The target is a BclA C-terminal domain-containing protein from Eubacteriales, and the sequence here may be just one domain of it. The site is a patch of strands and neighbouring loops, and the binder is an antibody Fv. Every structure and binding outcome below is computed, and none has been measured.

Target sequence: MANGTQITLKPGYYLVSYHVSVYLRSAGFMQVTPSYNGAPHLELGIYSRTSEASTVGGSNTIVISVPSDTNFTLTYNSNAMSVEGAATVSVVKLQA

Starting design: VH: QVQLLQGGAGLLKPSETLSLTCAVYGGSSYPVYWSWIRQPPGKGLEWIGEIDPYGYTLYNPSLESRISISVDTSKNQVFLRVRFVTAADTAVYFCSGKLQGSDSSSQLDIWGQGTMVTVSS VL: DIVMTQSPLSLPVTPGEPASISCRSSQSLSFRDRNGGPVWYLQKPGQAPHLLIYLDNKRASGVPGRFSGSGSGTDFTLKISRVEVEDVGVYYCMQTLKLPKTFGQGTKLEIK

H: and L: mark the antibody's heavy and light chains, each numbered sequentially, and target residues have no prefix. At the start, the heavy chain meets F29, Y47, R49, N77 and N79, while the light chain reaches R25, V83 and E84.

## Trial 1: H:L58Y + L:F31Y

H:L58 in CDR-H2 rests on A27, and L:F31 in CDR-L1 lies against Y23, R25 and V83. What happens to binding if both become tyrosine?

Predicted binding increases, making this the current lead. H:Y58 settles on G28, while L:Y31 keeps R25 and V83. Glycine leaves the backbone exposed, which may suit a flat ring, though either mutation could explain the gain.

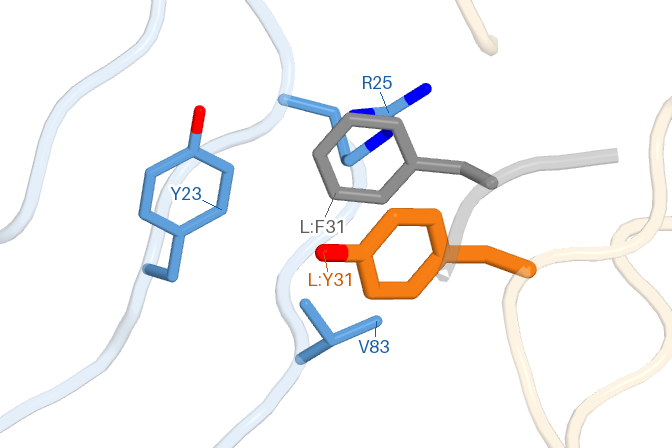
L:F31Y beside Y23, R25 and V83, with the old side chain gray, the new one orange and target residues blue. Dashes in these pictures mark polar contacts in a single prediction; the text goes by what most predictions agree on, which may be fewer bonds.

## Trial 2: H:Y33R + H:S102N + H:D103S + L:G36K

H:Y33 in CDR-H1 contacts F29 and N79. In CDR-H3, the H:S102 backbone hydrogen-bonds to N3, and H:D103 grazes N3 and Y76. L:G36 brushes M81. Does changing all four improve affinity?

No, predicted affinity drops sharply, and the antibody cannot be placed reliably. Losing the ring against F29 is one plausible cause among several.

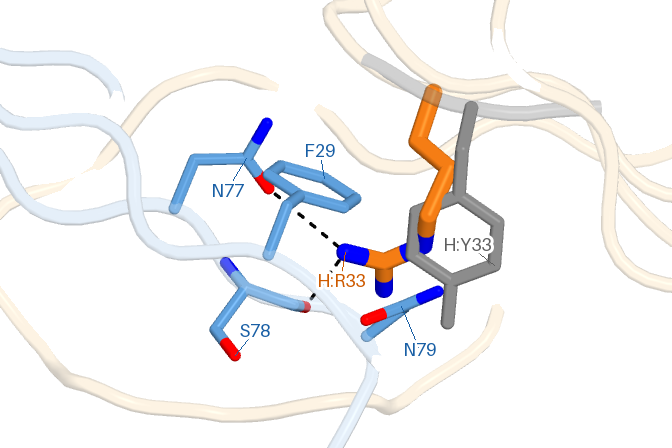
H:Y33R near F29, N77, S78 and N79.

## Trial 3: H:V32P + L:S30T + L:L99F

H:V32 sits against F29 and N77, L:S30 has no consistent partner, and L:L99 in CDR-L3 just reaches A27. Are these mutations harmful or helpful?

Neither: the prediction is roughly neutral, so the current lead stays. H:P32 keeps N77 but loses F29, while L:F99 leans on A27. Small gains and losses may cancel.

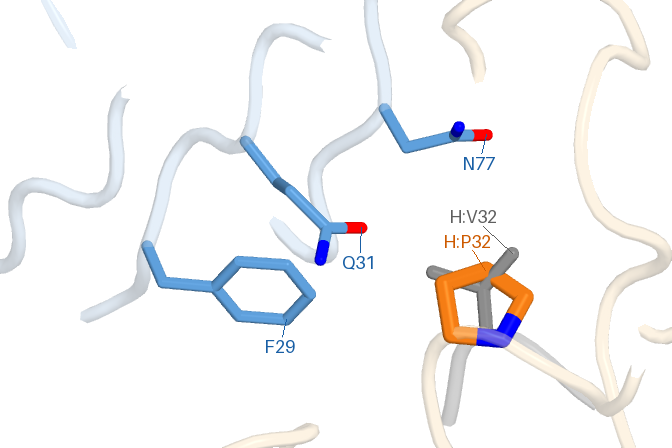
H:V32P with F29, Q31 and N77.

## Trial 4: H:E50R + H:Y56L + L:G36E

In CDR-H2, H:E50 hydrogen-bonds to N79 and H:Y56 lies against R49. L:G36 skims M81. How does replacing them affect affinity?

Computed affinity decreases steeply, leaving no dependable pose. Reversing the charge beside N79 and removing the ring from R49 could each be costly.

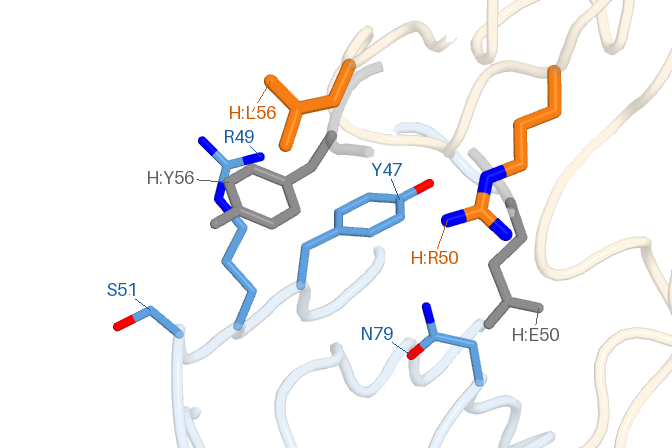
H:Y56L + H:E50R near Y47, R49, S51 and N79.

## Trial 5: H:Y58F + H:S104Y + L:Y31V

H:Y58 covers G28, and L:Y31 meets R25 and V83. H:S104 touches Y76 and M1, hydrogen-bonding to the latter's backbone. What do these three mutations do to binding?

Predicted binding decreases. H:F58 shifts to R49 and T50, H:Y104 spreads across Y76, N77 and S78, and L:V31 loses V83 while reaching Y23 and A53. The H:K98 hydrogen bond to N77 also goes. The new contacts apparently fail to make up for those displaced.

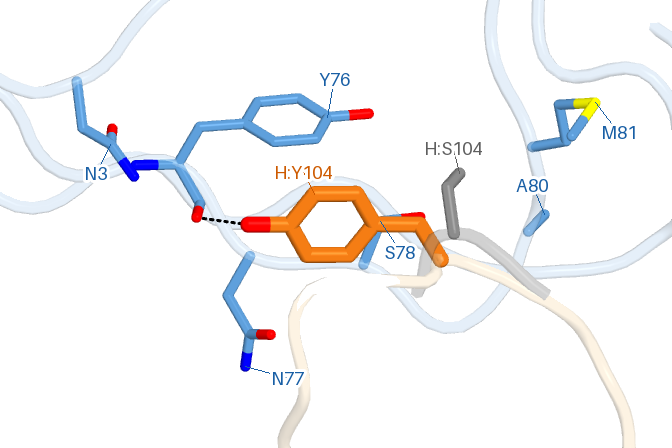
H:S104Y with Y76, N77, S78 and M81, the old binder overlaid on the new pose.

## Trial 6: H:D103G

H:D103 makes only glancing contact with N3 and Y76. Does glycine here improve affinity?

No, modelled affinity is steady, and the mutation is not kept. H:G103 still grazes Y76, and H:K98 switches its hydrogen bond from N77 to the S78 backbone. The aspartate seems to contribute little.

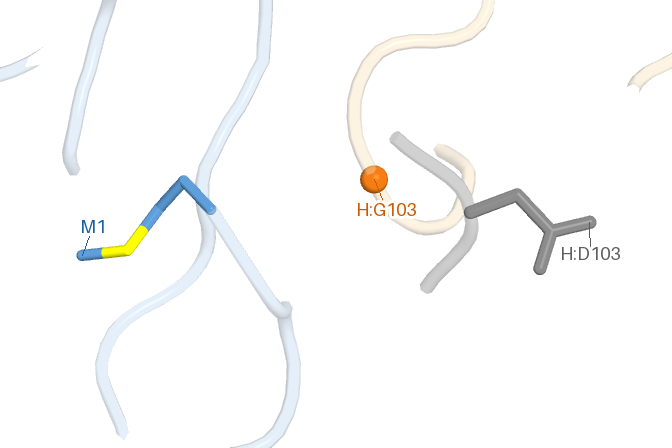
H:D103G and M1, the old binder overlaid on the new pose.

## Trial 7: H:Y56M

The H:Y56 ring rests on R49. Is methionine in its place harmful or helpful?

Harmful, according to the prediction. H:M56 still touches R49, but a flexible chain probably cannot match an aromatic face against arginine's flat, charged tip.

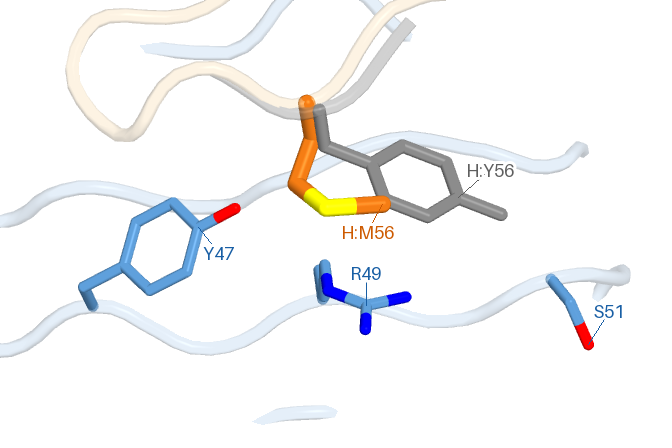
H:Y56M beside Y47, R49 and S51.

## Trial 8: L:R32E

L:R32 in CDR-L1 forms a salt bridge with E84. What effect does reversing its charge have on affinity?

There is no discernible effect on predicted affinity, and the arginine stays. L:E32 finds no lasting partner, so the bridge looks dispensable, perhaps because water competes for both charges.

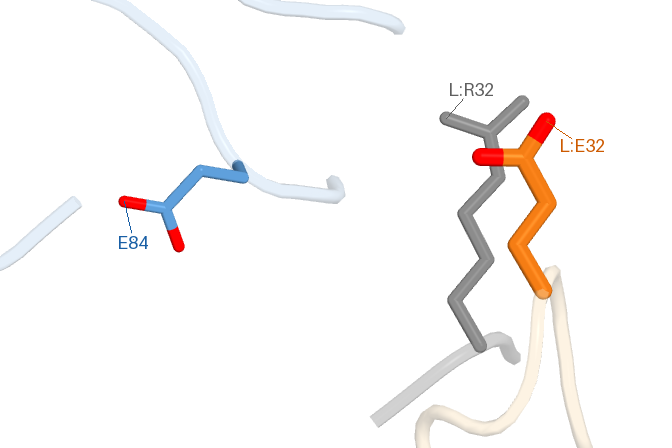
L:R32E and E84.

## Trial 9: H:E50T + H:Y56S + H:K98T

H:E50 and H:K98 hydrogen-bond to N79 and N77 respectively, and H:Y56 contacts R49. What happens to binding with small polar residues at all three?

Predicted binding falls a long way, and no convincing complex emerges. The shorter side chains probably cannot reach these partners, though their separate costs are unknown.

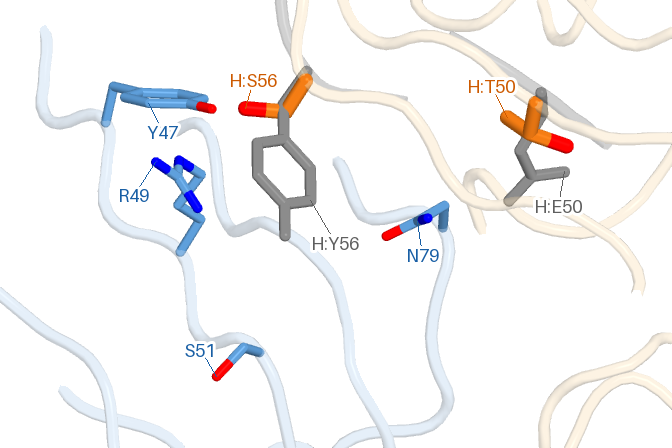
H:Y56S + H:E50T near Y47, R49 and N79, the variant overlaid on the earlier pose.

## Trial 10: H:S102Y

H:S102 hydrogen-bonds to N3 through its backbone. Would tyrosine improve affinity?

No, computed affinity holds level, and the current lead is unchanged. H:Y102 lies on T75 and the H:G101 backbone bonds to N77, but the bonds to N3 and M1 disappear. It looks like an even trade.

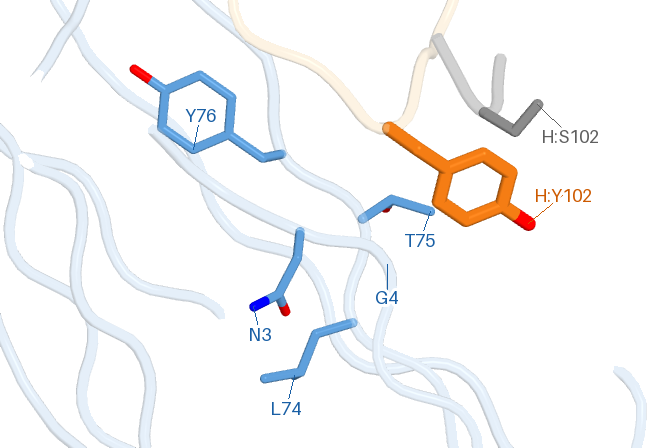
H:S102Y with N3, L74, T75 and Y76.

## Trial 11: H:Y54K

H:Y54 in CDR-H2 lies against Y47. Does lysine harm or help the complex?

It is predicted to help, and this becomes the current lead. H:K54 still contacts Y47, and a lysine can pair well with an aromatic ring. That is only a guess, since a few contacts vanish elsewhere and none appears to explain the gain.

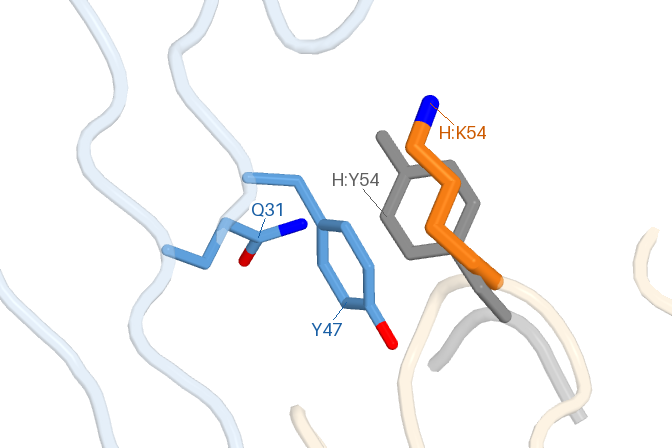
H:Y54K beside Q31 and Y47.

## Trial 12: L:L99F

L:L99 now rests on A27. How does phenylalanine alone affect affinity?

Predicted affinity shows no clear change, so leucine stays. L:F99 keeps A27, while the L:K101 hydrogen bond to the N79 backbone is lost. Extra bulk seems to buy nothing here.

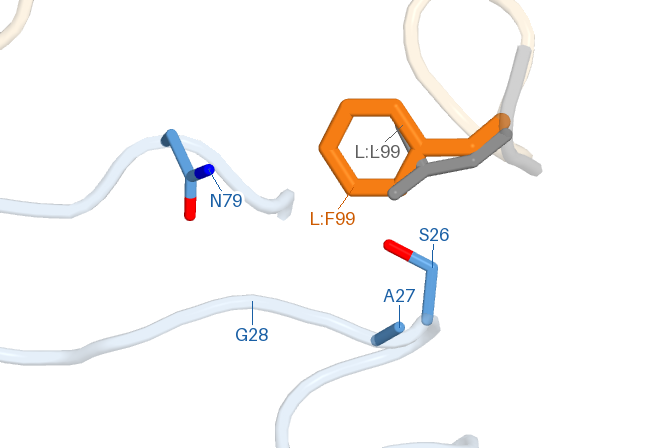
L:L99F with S26, A27, G28 and N79.

## Trial 13: H:K54F + L:K98H

H:K54 contacts Y47, and L:K98 in CDR-L3 brushes S26. What happens to binding when both lysines are replaced?

Modelled binding decreases. Both new residues keep the same partners, so contacts do not explain the drop. With trial 11, it suggests that H:54 prefers lysine to a ring, although L:K98H may contribute.

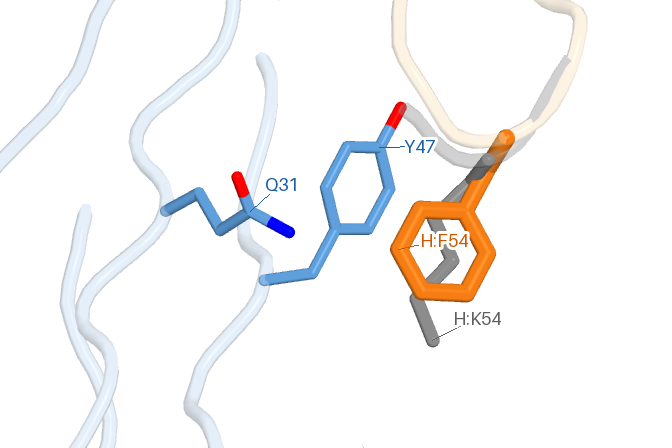
H:K54F beside Q31 and Y47.

## Trial 14: H:Y56R + H:Y58Q + H:K98T + H:S102K

H:Y56 and H:Y58 both touch R49, with H:Y56 hydrogen-bonding to it and H:Y58 also covering G28. H:K98 bonds to N77, and H:S102 grazes N3 and N77. Does this set improve affinity?

No, predicted affinity plunges, and the pose becomes uncertain. Two rings are gone and an arginine may now repel R49, but no single cause is isolated.

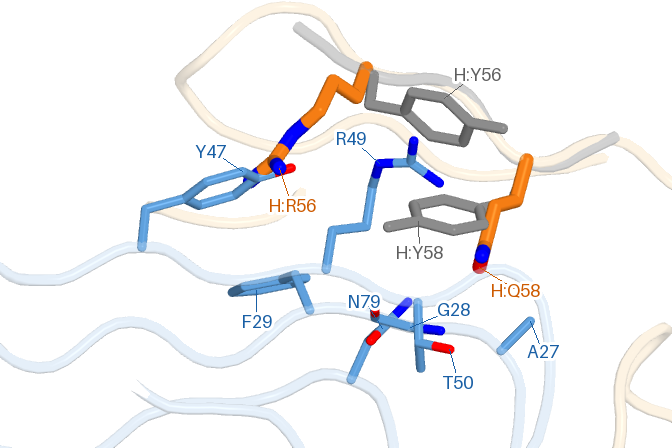
H:Y58Q + H:Y56R near G28, Y47 and R49, the variant overlaid on the earlier pose.

## Trial 15: H:Y56A + H:Y58L

The same two tyrosines span G28 and R49. Are aliphatic replacements harmful or helpful?

Very harmful in the prediction, with no reliable pose. The starting design has leucine at H:58 and still docks, which casts suspicion on H:Y56A or the combined loss of both rings.

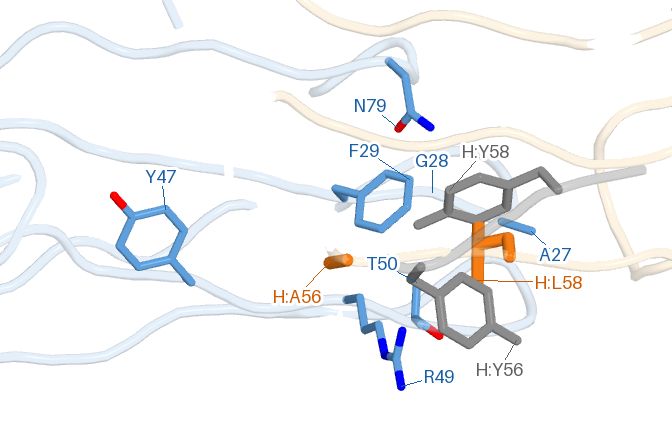
H:Y58L + H:Y56A near A27, G28, Y47 and R49.

## Trial 16: L:S30T + L:G36D + L:D56G + L:T96V

The L:S30 backbone hydrogen-bonds to R25, and L:G36 skims R25 and M81. L:D56 in CDR-L2 and L:T96 in CDR-L3 have no regular target contact. How do these mutations affect affinity?

Predicted affinity increases, and all four enter the current lead. L:D36 forms a salt bridge with R25 and joins L:V96 against M81. L:T30 only brushes R25, and L:G56 stays clear. Charge pairing and nonpolar cover for the methionine are plausible reasons, though neither is tested alone.

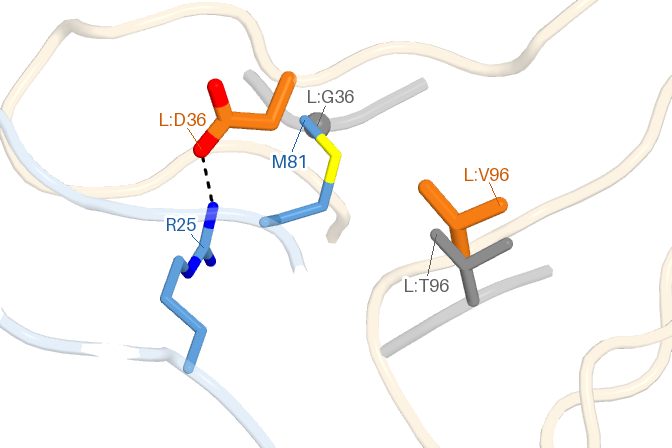
L:G36D + L:T96V with R25 and M81.

## Trial 17: H:S102Y + H:D103G + H:Q107R

In CDR-H3, the H:S102 backbone bonds to N3, H:D103 grazes A2, and H:Q107 lightly touches S78, N79 and A80. What happens to binding when all three change?

Computed binding increases, and this takes over as the current lead. H:Y102 reaches P40, H:G103 has no stable contact, H:R107 brushes Y76 and N77, and H:Q100 gains T75. The first two mutations were each neutral earlier, so the gain may come from H:Q107R, the combination or the changed background.

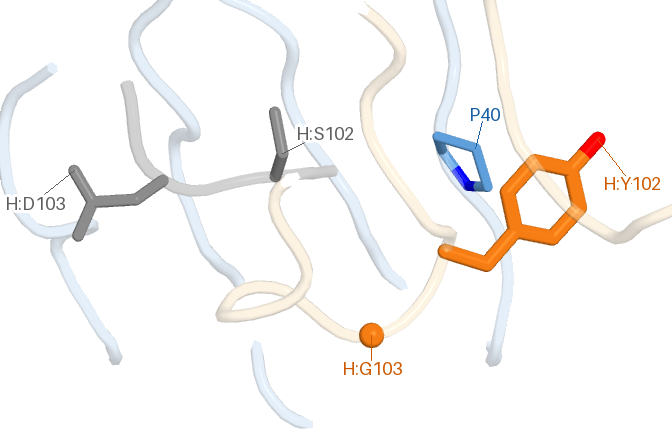
H:S102Y + H:D103G with P40, the old binder overlaid on the new pose.

## Trial 18: H:Y58G + L:L97M

H:Y58 covers A27 and G28. L:L97 in CDR-L3 sits against R25 and M81, its backbone hydrogen-bonded to S26. Do these mutations improve affinity?

No, predicted affinity drops heavily, and no trustworthy pose remains. Glycine probably leaves a gap over A27 and G28, though the methionine may also fit poorly.

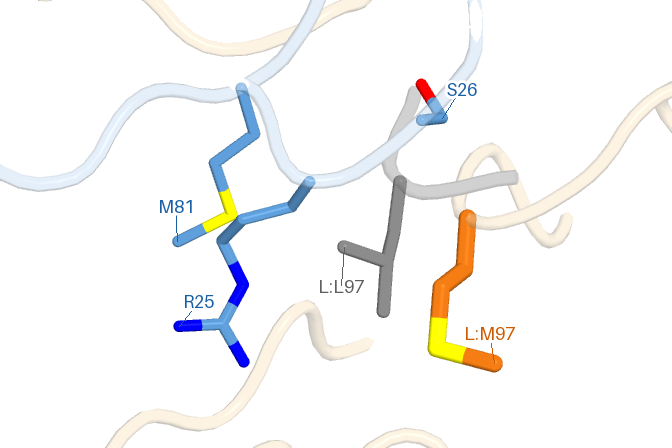
L:L97M near R25, S26 and M81.

## What this target wants

The best design comes from trial 17 and is predicted to bind far better than the start. It carries H:Y54K + H:L58Y + H:S102Y + H:D103G + H:Q107R and L:S30T + L:F31Y + L:G36D + L:D56G + L:T96V.

Final design: VH: QVQLLQGGAGLLKPSETLSLTCAVYGGSSYPVYWSWIRQPPGKGLEWIGEIDPKGYTYYNPSLESRISISVDTSKNQVFLRVRFVTAADTAVYFCSGKLQGYGSSSRLDIWGQGTMVTVSS VL: DIVMTQSPLSLPVTPGEPASISCRSSQSLTYRDRNDGPVWYLQKPGQAPHLLIYLGNKRASGVPGRFSGSGSGTDFTLKISRVEVEDVGVYYCMQVLKLPKTFGQGTKLEIK

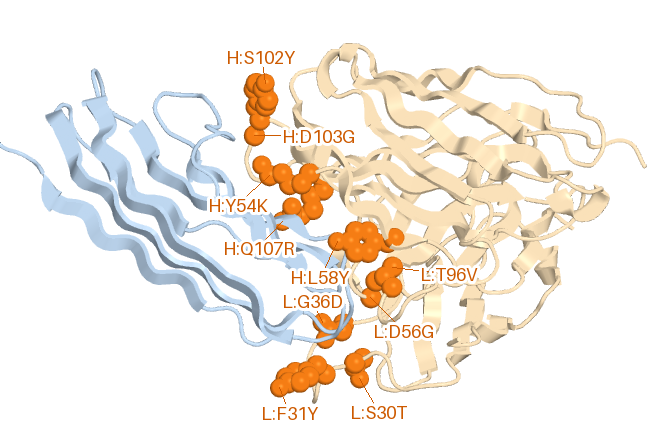
The final complex, with the target pale blue, the binder pale orange and side chains that differ from the start as orange spheres.

On the heavy chain, the predictions favor tyrosine at H:56 against R49 and lysine at H:54 against Y47, both supported by single mutations. Grouped mutations point to tyrosine at H:58 over A27 and G28, and to keeping H:Y33 on F29 and the H:E50 hydrogen bond to N79. H:Y102 extends the interface to P40, though it was no help alone.

On the light chain, they favor L:Y31 against R25 and V83, with nonpolar L:V96 and L:L97 around M81. L:D36 also touches M81, but its salt bridge to R25 is absent from the final model. The charge at L:32 and extra bulk at L:99 seem to matter little.

Above all, the predictions argue against removing the rings at H:56 and H:58, or replacing several hydrogen-bonding and packing residues at once around F29, R49, N77 and N79.